Mutating a minibinder against a Pseudonocardiaceae helix-turn-helix protein

The surface this binder covered was a mostly helical patch on a helix-turn-helix protein from Pseudonocardiaceae, with leucines and valines lying among charged side chains. The 84-residue binder laid its first two helices across it. All structures and binding effects described here were computed, and none was measured.

Target sequence: MSQNLDEFAGNSAADADQARIDAEDCGRLIEVARTEKGWSRTHLAETAGVPETEVIAFEEGRTSPVEPMLSTLLQAMGHI

Starting binder: SLEIILKLMKKELEEAEEEAKKNGLSEEELAEIVKNLVNRFPRILKYIYEGLGLPPEGSPDFRYLESLLDKPPEEIIKIVKEAQ

This is the structural model for those sequences.
Amino acid sequence: MSQNLDEFAGNSAADADQARIDAEDCGRLIEVARTEKGWSRTHLAETAGVPETEVIAFEEGRTSPVEPMLSTLLQAMGHI
Amino acid sequence: SLEIILKLMKKELEEAEEEAKKNGLSEEELAEIVKNLVNRFPRILKYIYEGLGLPPEGSPDFRYLESLLDKPPEEIIKIVKEAQ
Repeated sequence: MSQNLDEFAGNSAADADQARIDAEDCGRLIEVARTEKGWSRTHLAETAGVPETEVIAFEEGRTSPVEPMLSTLLQAMGHI
Repeated sequence: SLEIILKLMKKELEEAEEEAKKNGLSEEELAEIVKNLVNRFPRILKYIYEGLGLPPEGSPDFRYLESLLDKPPEEIIKIVKEAQ
């Protein structure tokens, strides 16, 4: 947390927290949408044309939502 | 896009209410949790629009979501649960 540079700014720590929260929120959106349809992660991955490991990572909040993965997964499920 | 956001919001609000009841939280504590939780949803919509290459700000979906989130927490819960 605190560094030699500037412990009062906190901008990089706050940015990291926000990025983590965003990734978790977007991952949960995909998990909820997928489970509501009764789809497995395998089925979503196949339909979206992406590796299943990437679906798992995204749902667990380990992937930045800045990339087009979010819209790709939603499109595969017919939500956009 | 708004439809799936509202479905997630409903699920998260229901879970927050259940945890508050289980843990004996006050109405004030639940209201704070609800406000902190729902204030994150405009960012989800932003990511969706950006992934489609669309400008998010000023859209009807964003205006609806922002107007909803300005309401008292108990009203937000009621509206979101009934919108489904």

The first mutant was Ile48→Glu, in the binder's second helix, where isoleucine had rested against the target's Leu70, Leu74 and Ile80. It was likely on par with the starting design, which stayed in place. Glutamate still touched Leu74 and Ile80 and made a backbone hydrogen bond to the target's Ser71, which may have offset the lost hydrophobic contact.

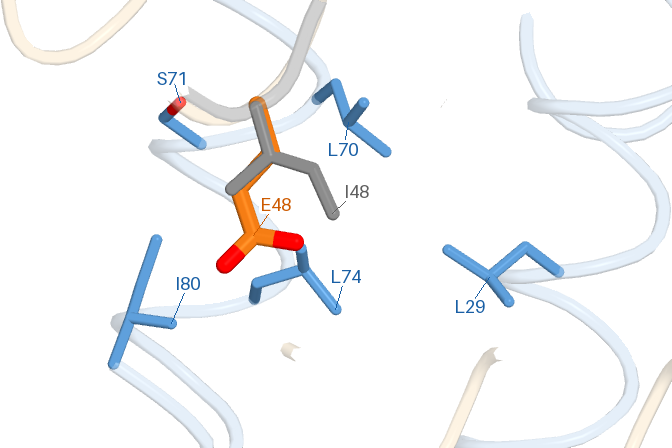
Ile48→Glu, with the old side chain in gray, the new one in orange and target residues, including Leu70, Ser71, Leu74 and Ile80, in blue. In every panel, a dashed line is a polar contact in that particular model; the text goes by what most predictions agree on, which may be fewer bonds.

Gly51→Arg replaced a glycine whose backbone hydrogen-bonded to the target's Ser71. The predicted outcome was a less stable complex. Arginine bonded to the backbone of the target's Val66 and lay against Leu70 and Ser71, but the binder's Ile48 lost Leu70 and its Leu52 lost Ser71. The bulky side chain probably displaced its neighbours.

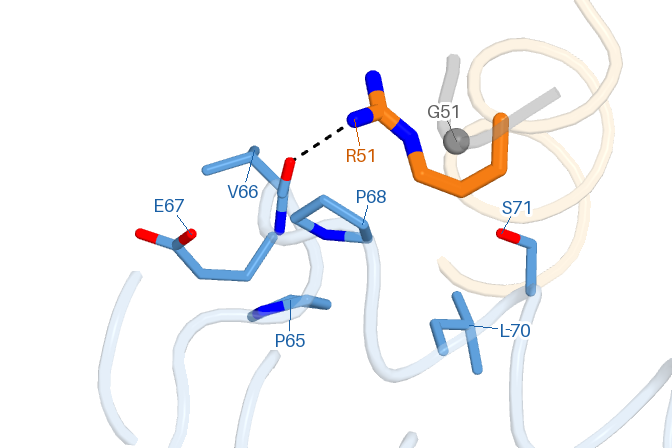
Gly51→Arg near the target's Val66, Leu70 and Ser71.

Tyr47→Lys removed a ring that hydrogen-bonded to the target's Asp22 and also touched Cys26, Pro65 and Val66. Carrying it, the binder was probably stronger, and this became the best design so far. Lysine gave up Pro65 and Val66, kept Cys26 and formed a salt bridge with Asp22, while the binder's Ile48 now reached the target's Leu29. A flexible positive charge seemed to suit this acidic spot, though the shifted packing may also have helped.

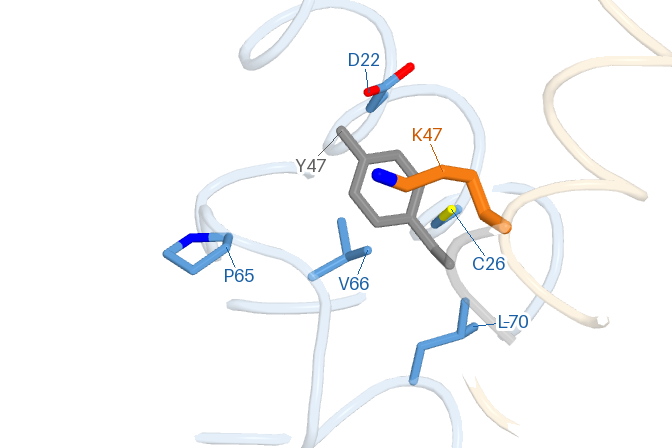
Tyr47→Lys beside the target's Asp22, Cys26, Pro65 and Val66.

Gly51→Arg was then tried with Lys47 in place, where the glycine only grazed the target's Glu67 and Ser71. Following this mutation, predicted binding was sharply reduced. The mutant could not be placed reliably on the target, so its contacts were unknown. Both attempts were consistent with there being little room for arginine here.

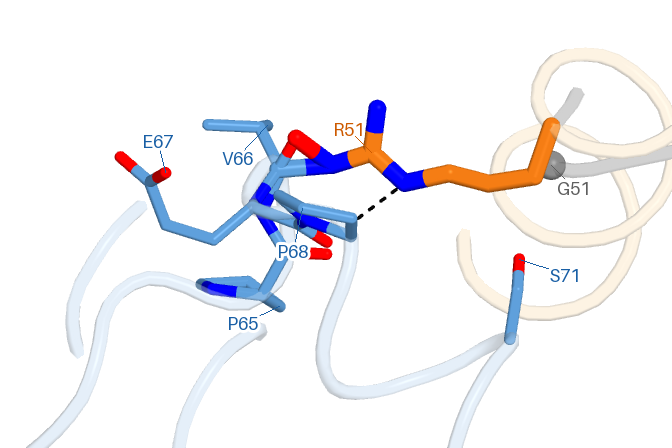
Gly51→Arg in the Lys47 design, with the target's Val66, Glu67 and Ser71.

Leu8→Ser, in the first helix, changed a side chain that nestled among the target's Arg28, Leu29 and Val32. Introduced into the Lys47 design, it was a large predicted setback. Serine touched only Val32, and the binder's Ile48 slipped from Leu29 to Leu70. A small polar residue presumably left this hydrophobic patch poorly covered.

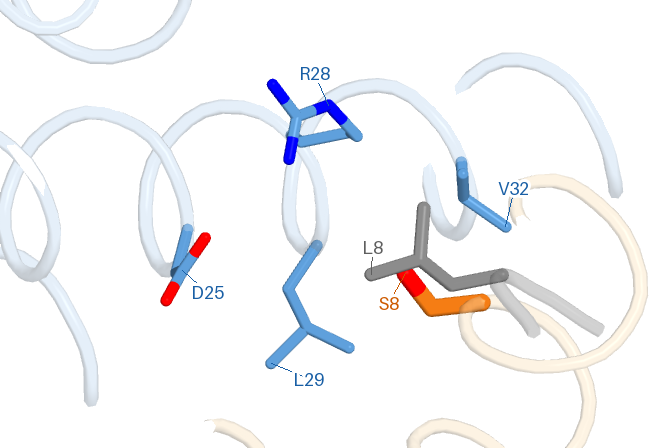
Leu8→Ser facing the target's Arg28, Leu29 and Val32.

Glu3→Arg + Leu8→Ser paired the same leucine replacement with a charge reversal at a position that had no consistent target contact. With both, the modelled affinity fell steeply. Arg3 formed a salt bridge with the target's Glu36, but Ser8 again reached only Val32. The added ion pair apparently could not make up for the missing leucine.

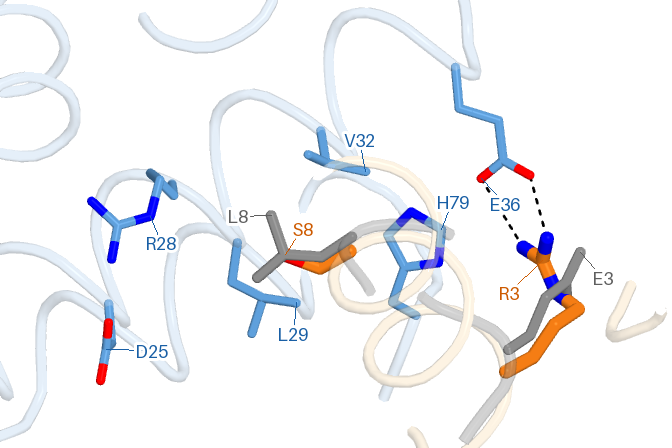
Glu3→Arg + Leu8→Ser, with the target's Arg28, Leu29, Val32 and Glu36.

Ile4→Leu swapped one isomer for another at a position touching the target's Leu29 and His79. This mutant was likely a much poorer binder than the best design so far. Leucine kept both partners and added the target's Ala33, so the contacts did not explain the drop. Isoleucine's particular shape may have mattered.

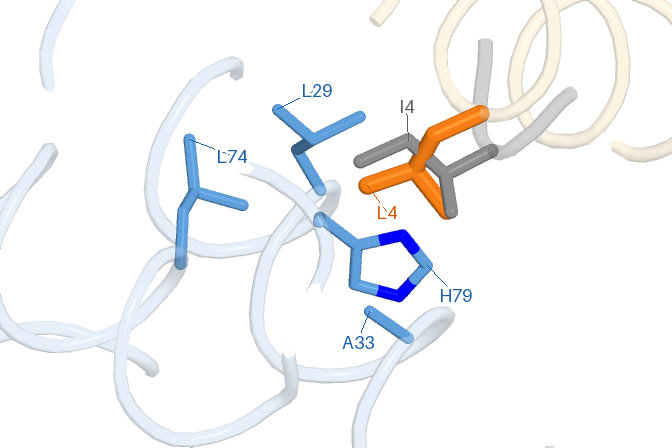
Ile4→Leu among the target's Leu29, Ala33 and His79.

Ser1→Phe + Glu12→Ser altered the binder's N-terminal residue, which had no regular partner, and a glutamate that lay against the target's Arg28 in a salt bridge. The pair was predicted to destabilize the complex greatly. Phe1 found the target's Ile80, Ser12 hardly reached Arg28, and the binder's Ile48 left Leu29. Losing the salt bridge was a plausible cause, but neither mutation was tested alone.

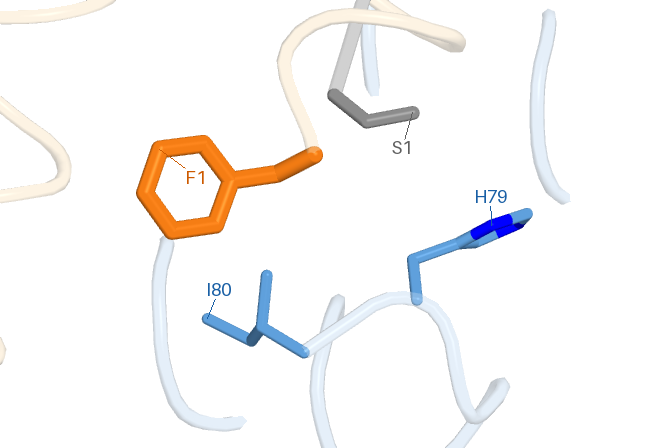
Ser1→Phe near the target's His79 and Ile80.

Ile48→Val shortened the side chain that spanned the target's Leu29 and Leu74. The binder carrying it was probably weaker than the best design so far. Valine held on to Leu74 alone, and although the binder's Ile5 picked up Leu29, that did not seem to compensate. In the Lys47 design, position 48 appeared to need enough reach for both leucines.

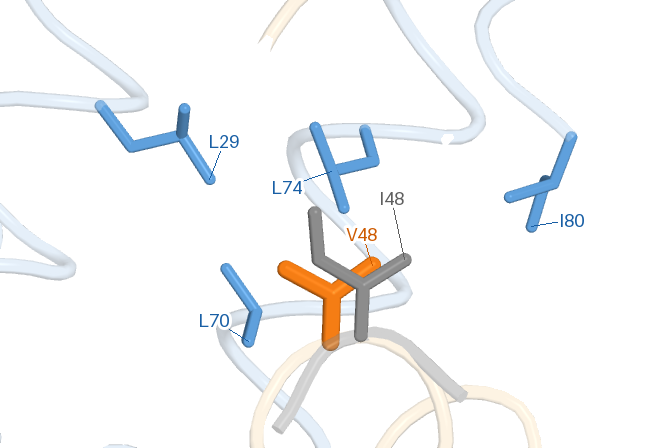
Ile48→Val with the target's Leu29 and Leu74.

Leu8→Asn + Ile44→Met changed the leucine on the target's Arg28, Leu29 and Val32, along with an isoleucine resting on the target's Asp25. Computed binding was greatly reduced. Met44 spread over Asp25, Cys26 and Leu29, while Asn8 kept only Leu29, which the binder's Ile4 and Ile48 both lost. Given the serine result, a polar residue at position 8 was suspect, though methionine might also have crowded its neighbours.

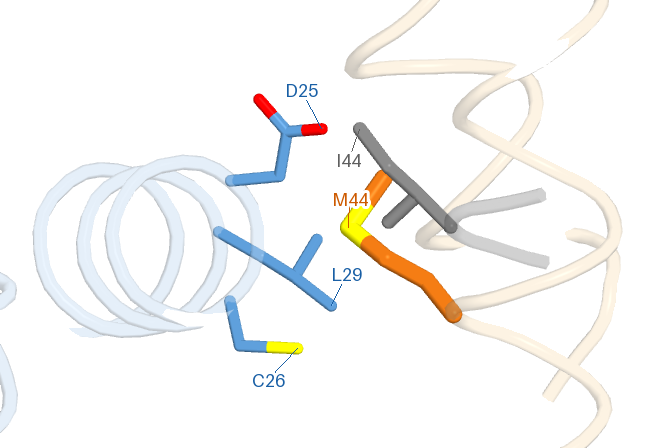
Ile44→Met against the target's Asp25, Cys26 and Leu29.

Leu8→Ile kept the size and hydrophobicity of that same leucine but moved its branch point. The model made it a major setback for binding. Isoleucine touched the target's Leu29 and Val32 but missed Arg28, and the binder's Ile4 and Ile48 again came away from Leu29. Hydrophobicity alone was evidently not enough, and leucine's shape probably let the surrounding side chains settle.

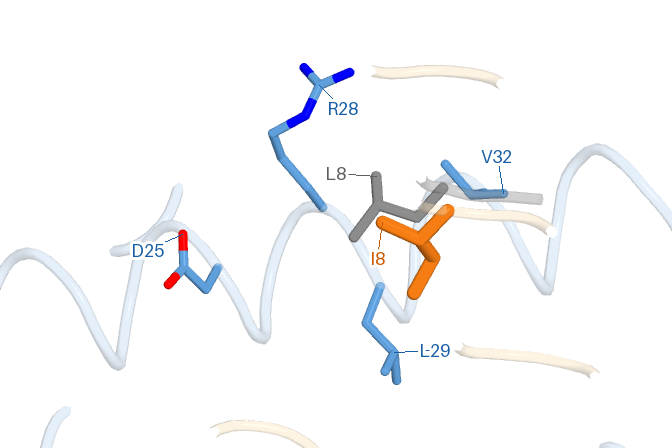
Leu8→Ile facing the target's Arg28, Leu29 and Val32.

Arg40→Met took the charge off a second-helix residue that formed a salt bridge with the target's Asp25. With it, predicted affinity fell a long way. Methionine still lay against Asp25 but could not pair with its charge, and the binder's Ile48 moved from Leu29 to Leu70. This aspartate probably needed a positive partner.

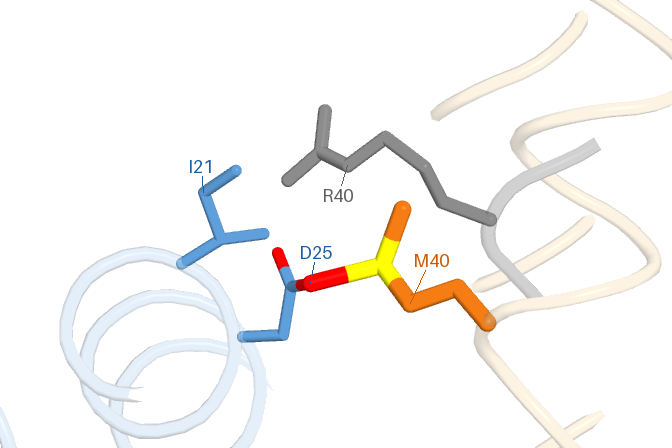
Arg40→Met near the target's Ile21 and Asp25.

Ser1→Asp put a negative charge on the binder's N-terminal residue, which had made no lasting contact. The mutant was likely a far poorer binder than the best design so far. Aspartate hydrogen-bonded to the target's His79, while the binder's Ile48 lost Leu29. An extra acid may have been unwelcome near an acidic target, but the contacts offered no clear explanation.

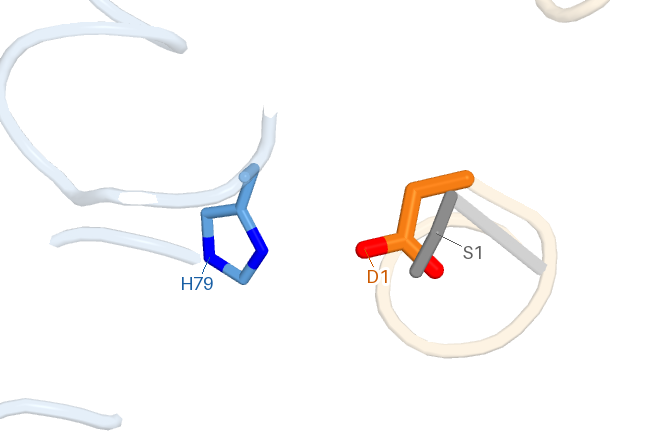
Ser1→Asp beside the target's His79.

Ile44→Val + Leu52→Ala trimmed two second-helix residues, which touched the target's Asp25 and Ile80 respectively. The computed outcome was a much less stable complex. Val44 stayed on Asp25, Ala52 only brushed Ile80, and the binder's Lys11 came close to the like-charged Arg28 of the target. Thinner packing and that repulsion could both have contributed, and the two mutations could not be judged separately.

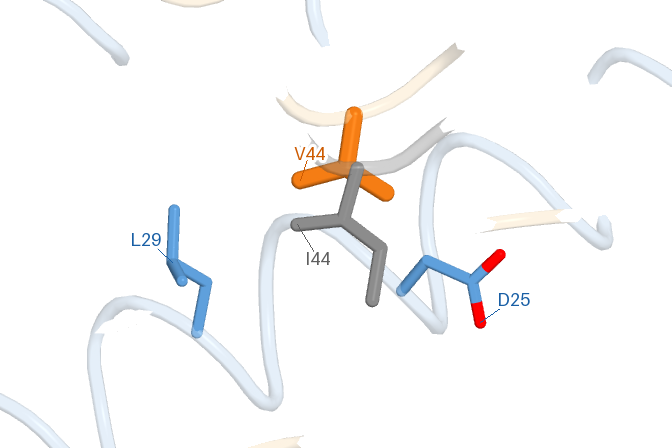
Ile44→Val with the target's Asp25 and Leu29.

Leu45→Arg + Val80→Leu changed binder residues in the second and fourth helices, neither of which regularly touched the target. Carrying both, the binder was probably far weaker. The new side chains made no steady contact either, yet the binder's Ile48 traded the target's Leu29 for Leu70. The effect was presumably indirect, perhaps through the packing of the binder's own helices.

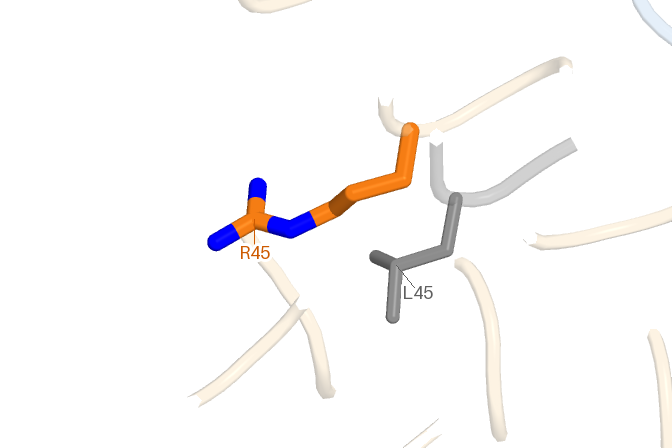
Leu45→Arg, with no target residue near enough to be drawn.

Leu8→Ala + Ile48→Leu altered two residues that shared the target's Leu29, the first also touching Arg28 and Val32 and the second Leu74. Following these mutations, modelled binding was heavily reduced. Ala8 kept only Val32, and Leu48 lay against the target's Leu70, Ser71, Leu74 and Ile80. Neither now covered Leu29. The result matched the other replacements of Leu8, so it said little about Leu48 itself.

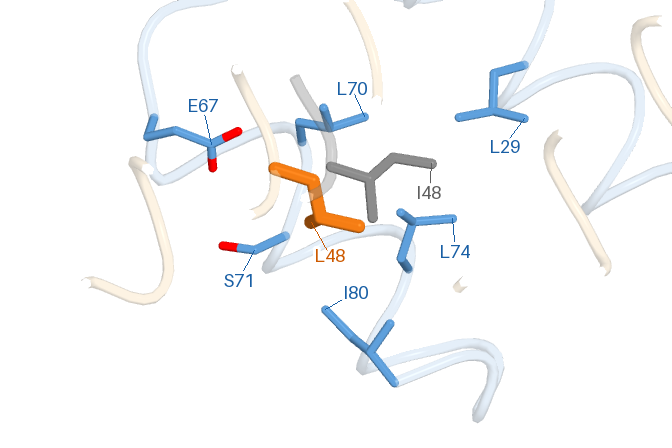
Ile48→Leu among the target's Leu29, Leu70, Ser71, Leu74 and Ile80.

Lys7→Tyr replaced a first-helix lysine that lay along the target's Glu36 and formed a salt bridge with it. This was a predicted setback against the best design so far. The ring touched Glu36 and the target's Val32, but the ion pair was gone and the binder's Ile48 lost Leu29. Charge pairing seemed to be worth more here than aromatic surface.

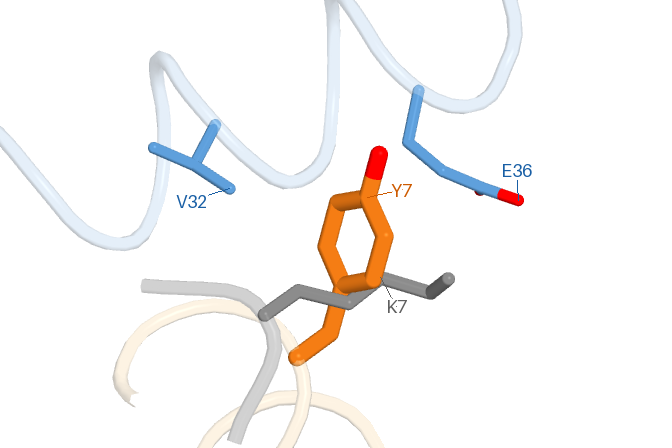
Lys7→Tyr beside the target's Val32 and Glu36.

Ile48→Met + Leu52→Ala changed the residue spanning the target's Leu29 and Leu74, together with the leucine on the target's Ile80. With this pair, predicted affinity rose, and both mutations were kept. Met48 held both leucines, Ala52 still sat against Ile80, and the binder's Ile4 regained the target's Ala33. Flexible methionine may have fitted more easily beside a smaller neighbour, but neither mutation was tested alone. Ala52 had also been part of a much poorer mutant with Val44, so its effect may have depended on its partner.

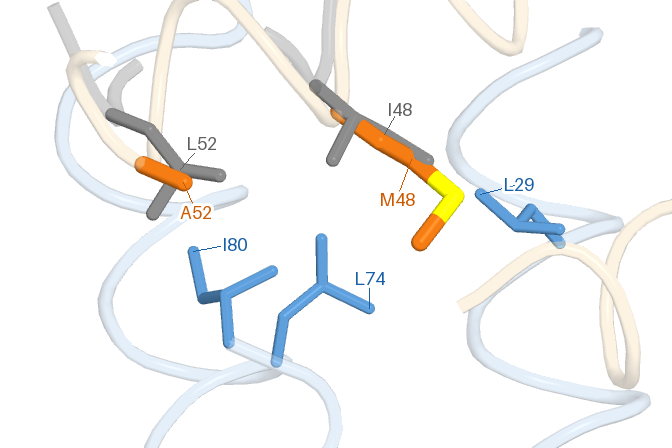
Ile48→Met + Leu52→Ala with the target's Leu29, Leu74 and Ile80.

The best design overall was therefore Tyr47→Lys + Ile48→Met + Leu52→Ala. It was predicted to bind far better than the starting design, and its interface was modelled with confidence.

Final binder: SLEIILKLMKKELEEAEEEAKKNGLSEEELAEIVKNLVNRFPRILKKMYEGAGLPPEGSPDFRYLESLLDKPPEEIIKIVKEAQ

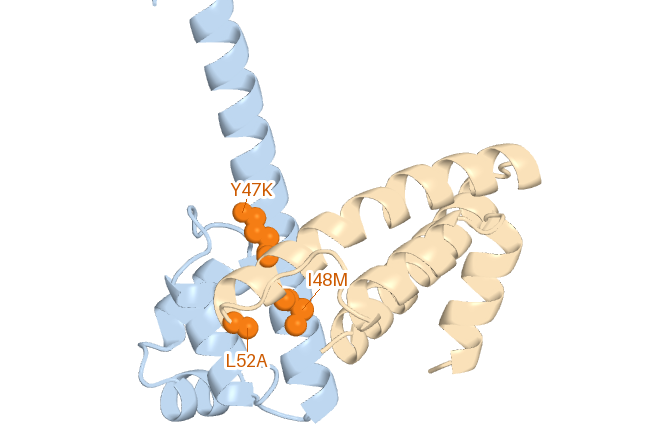
The whole final complex, with the target in pale blue, the binder in pale orange and the side chains that differ from the start as orange spheres.

For this target, the predictions favored a closely fitted hydrophobic centre on its Leu29. That meant isoleucine at binder position 4, leucine at 8, and a side chain at 48 that reached both Leu29 and Leu74, best of all methionine paired with Ala52 on the target's Ile80. Many poorer mutants lost the contact between position 48 and Leu29, although keeping it was no guarantee. Around the centre, the predictions favored complementary charges: the binder's Lys47 for the target's Asp22, Arg40 for Asp25 and Lys7 for Glu36. The binder's Arg43 also paired with Asp22 but was never mutated, and its Glu12, paired with Arg28, and Ile44, on Asp25, were changed only alongside other residues.

The predictions argued against replacing Leu8 or Ile4, even with an isomer, and against valine at 48, arginine at 51, aspartate at 1, or trading a salt bridge for uncharged bulk. Mutations away from the interface were not automatically safe, and a new contact at the edge rarely made up for a disturbed centre.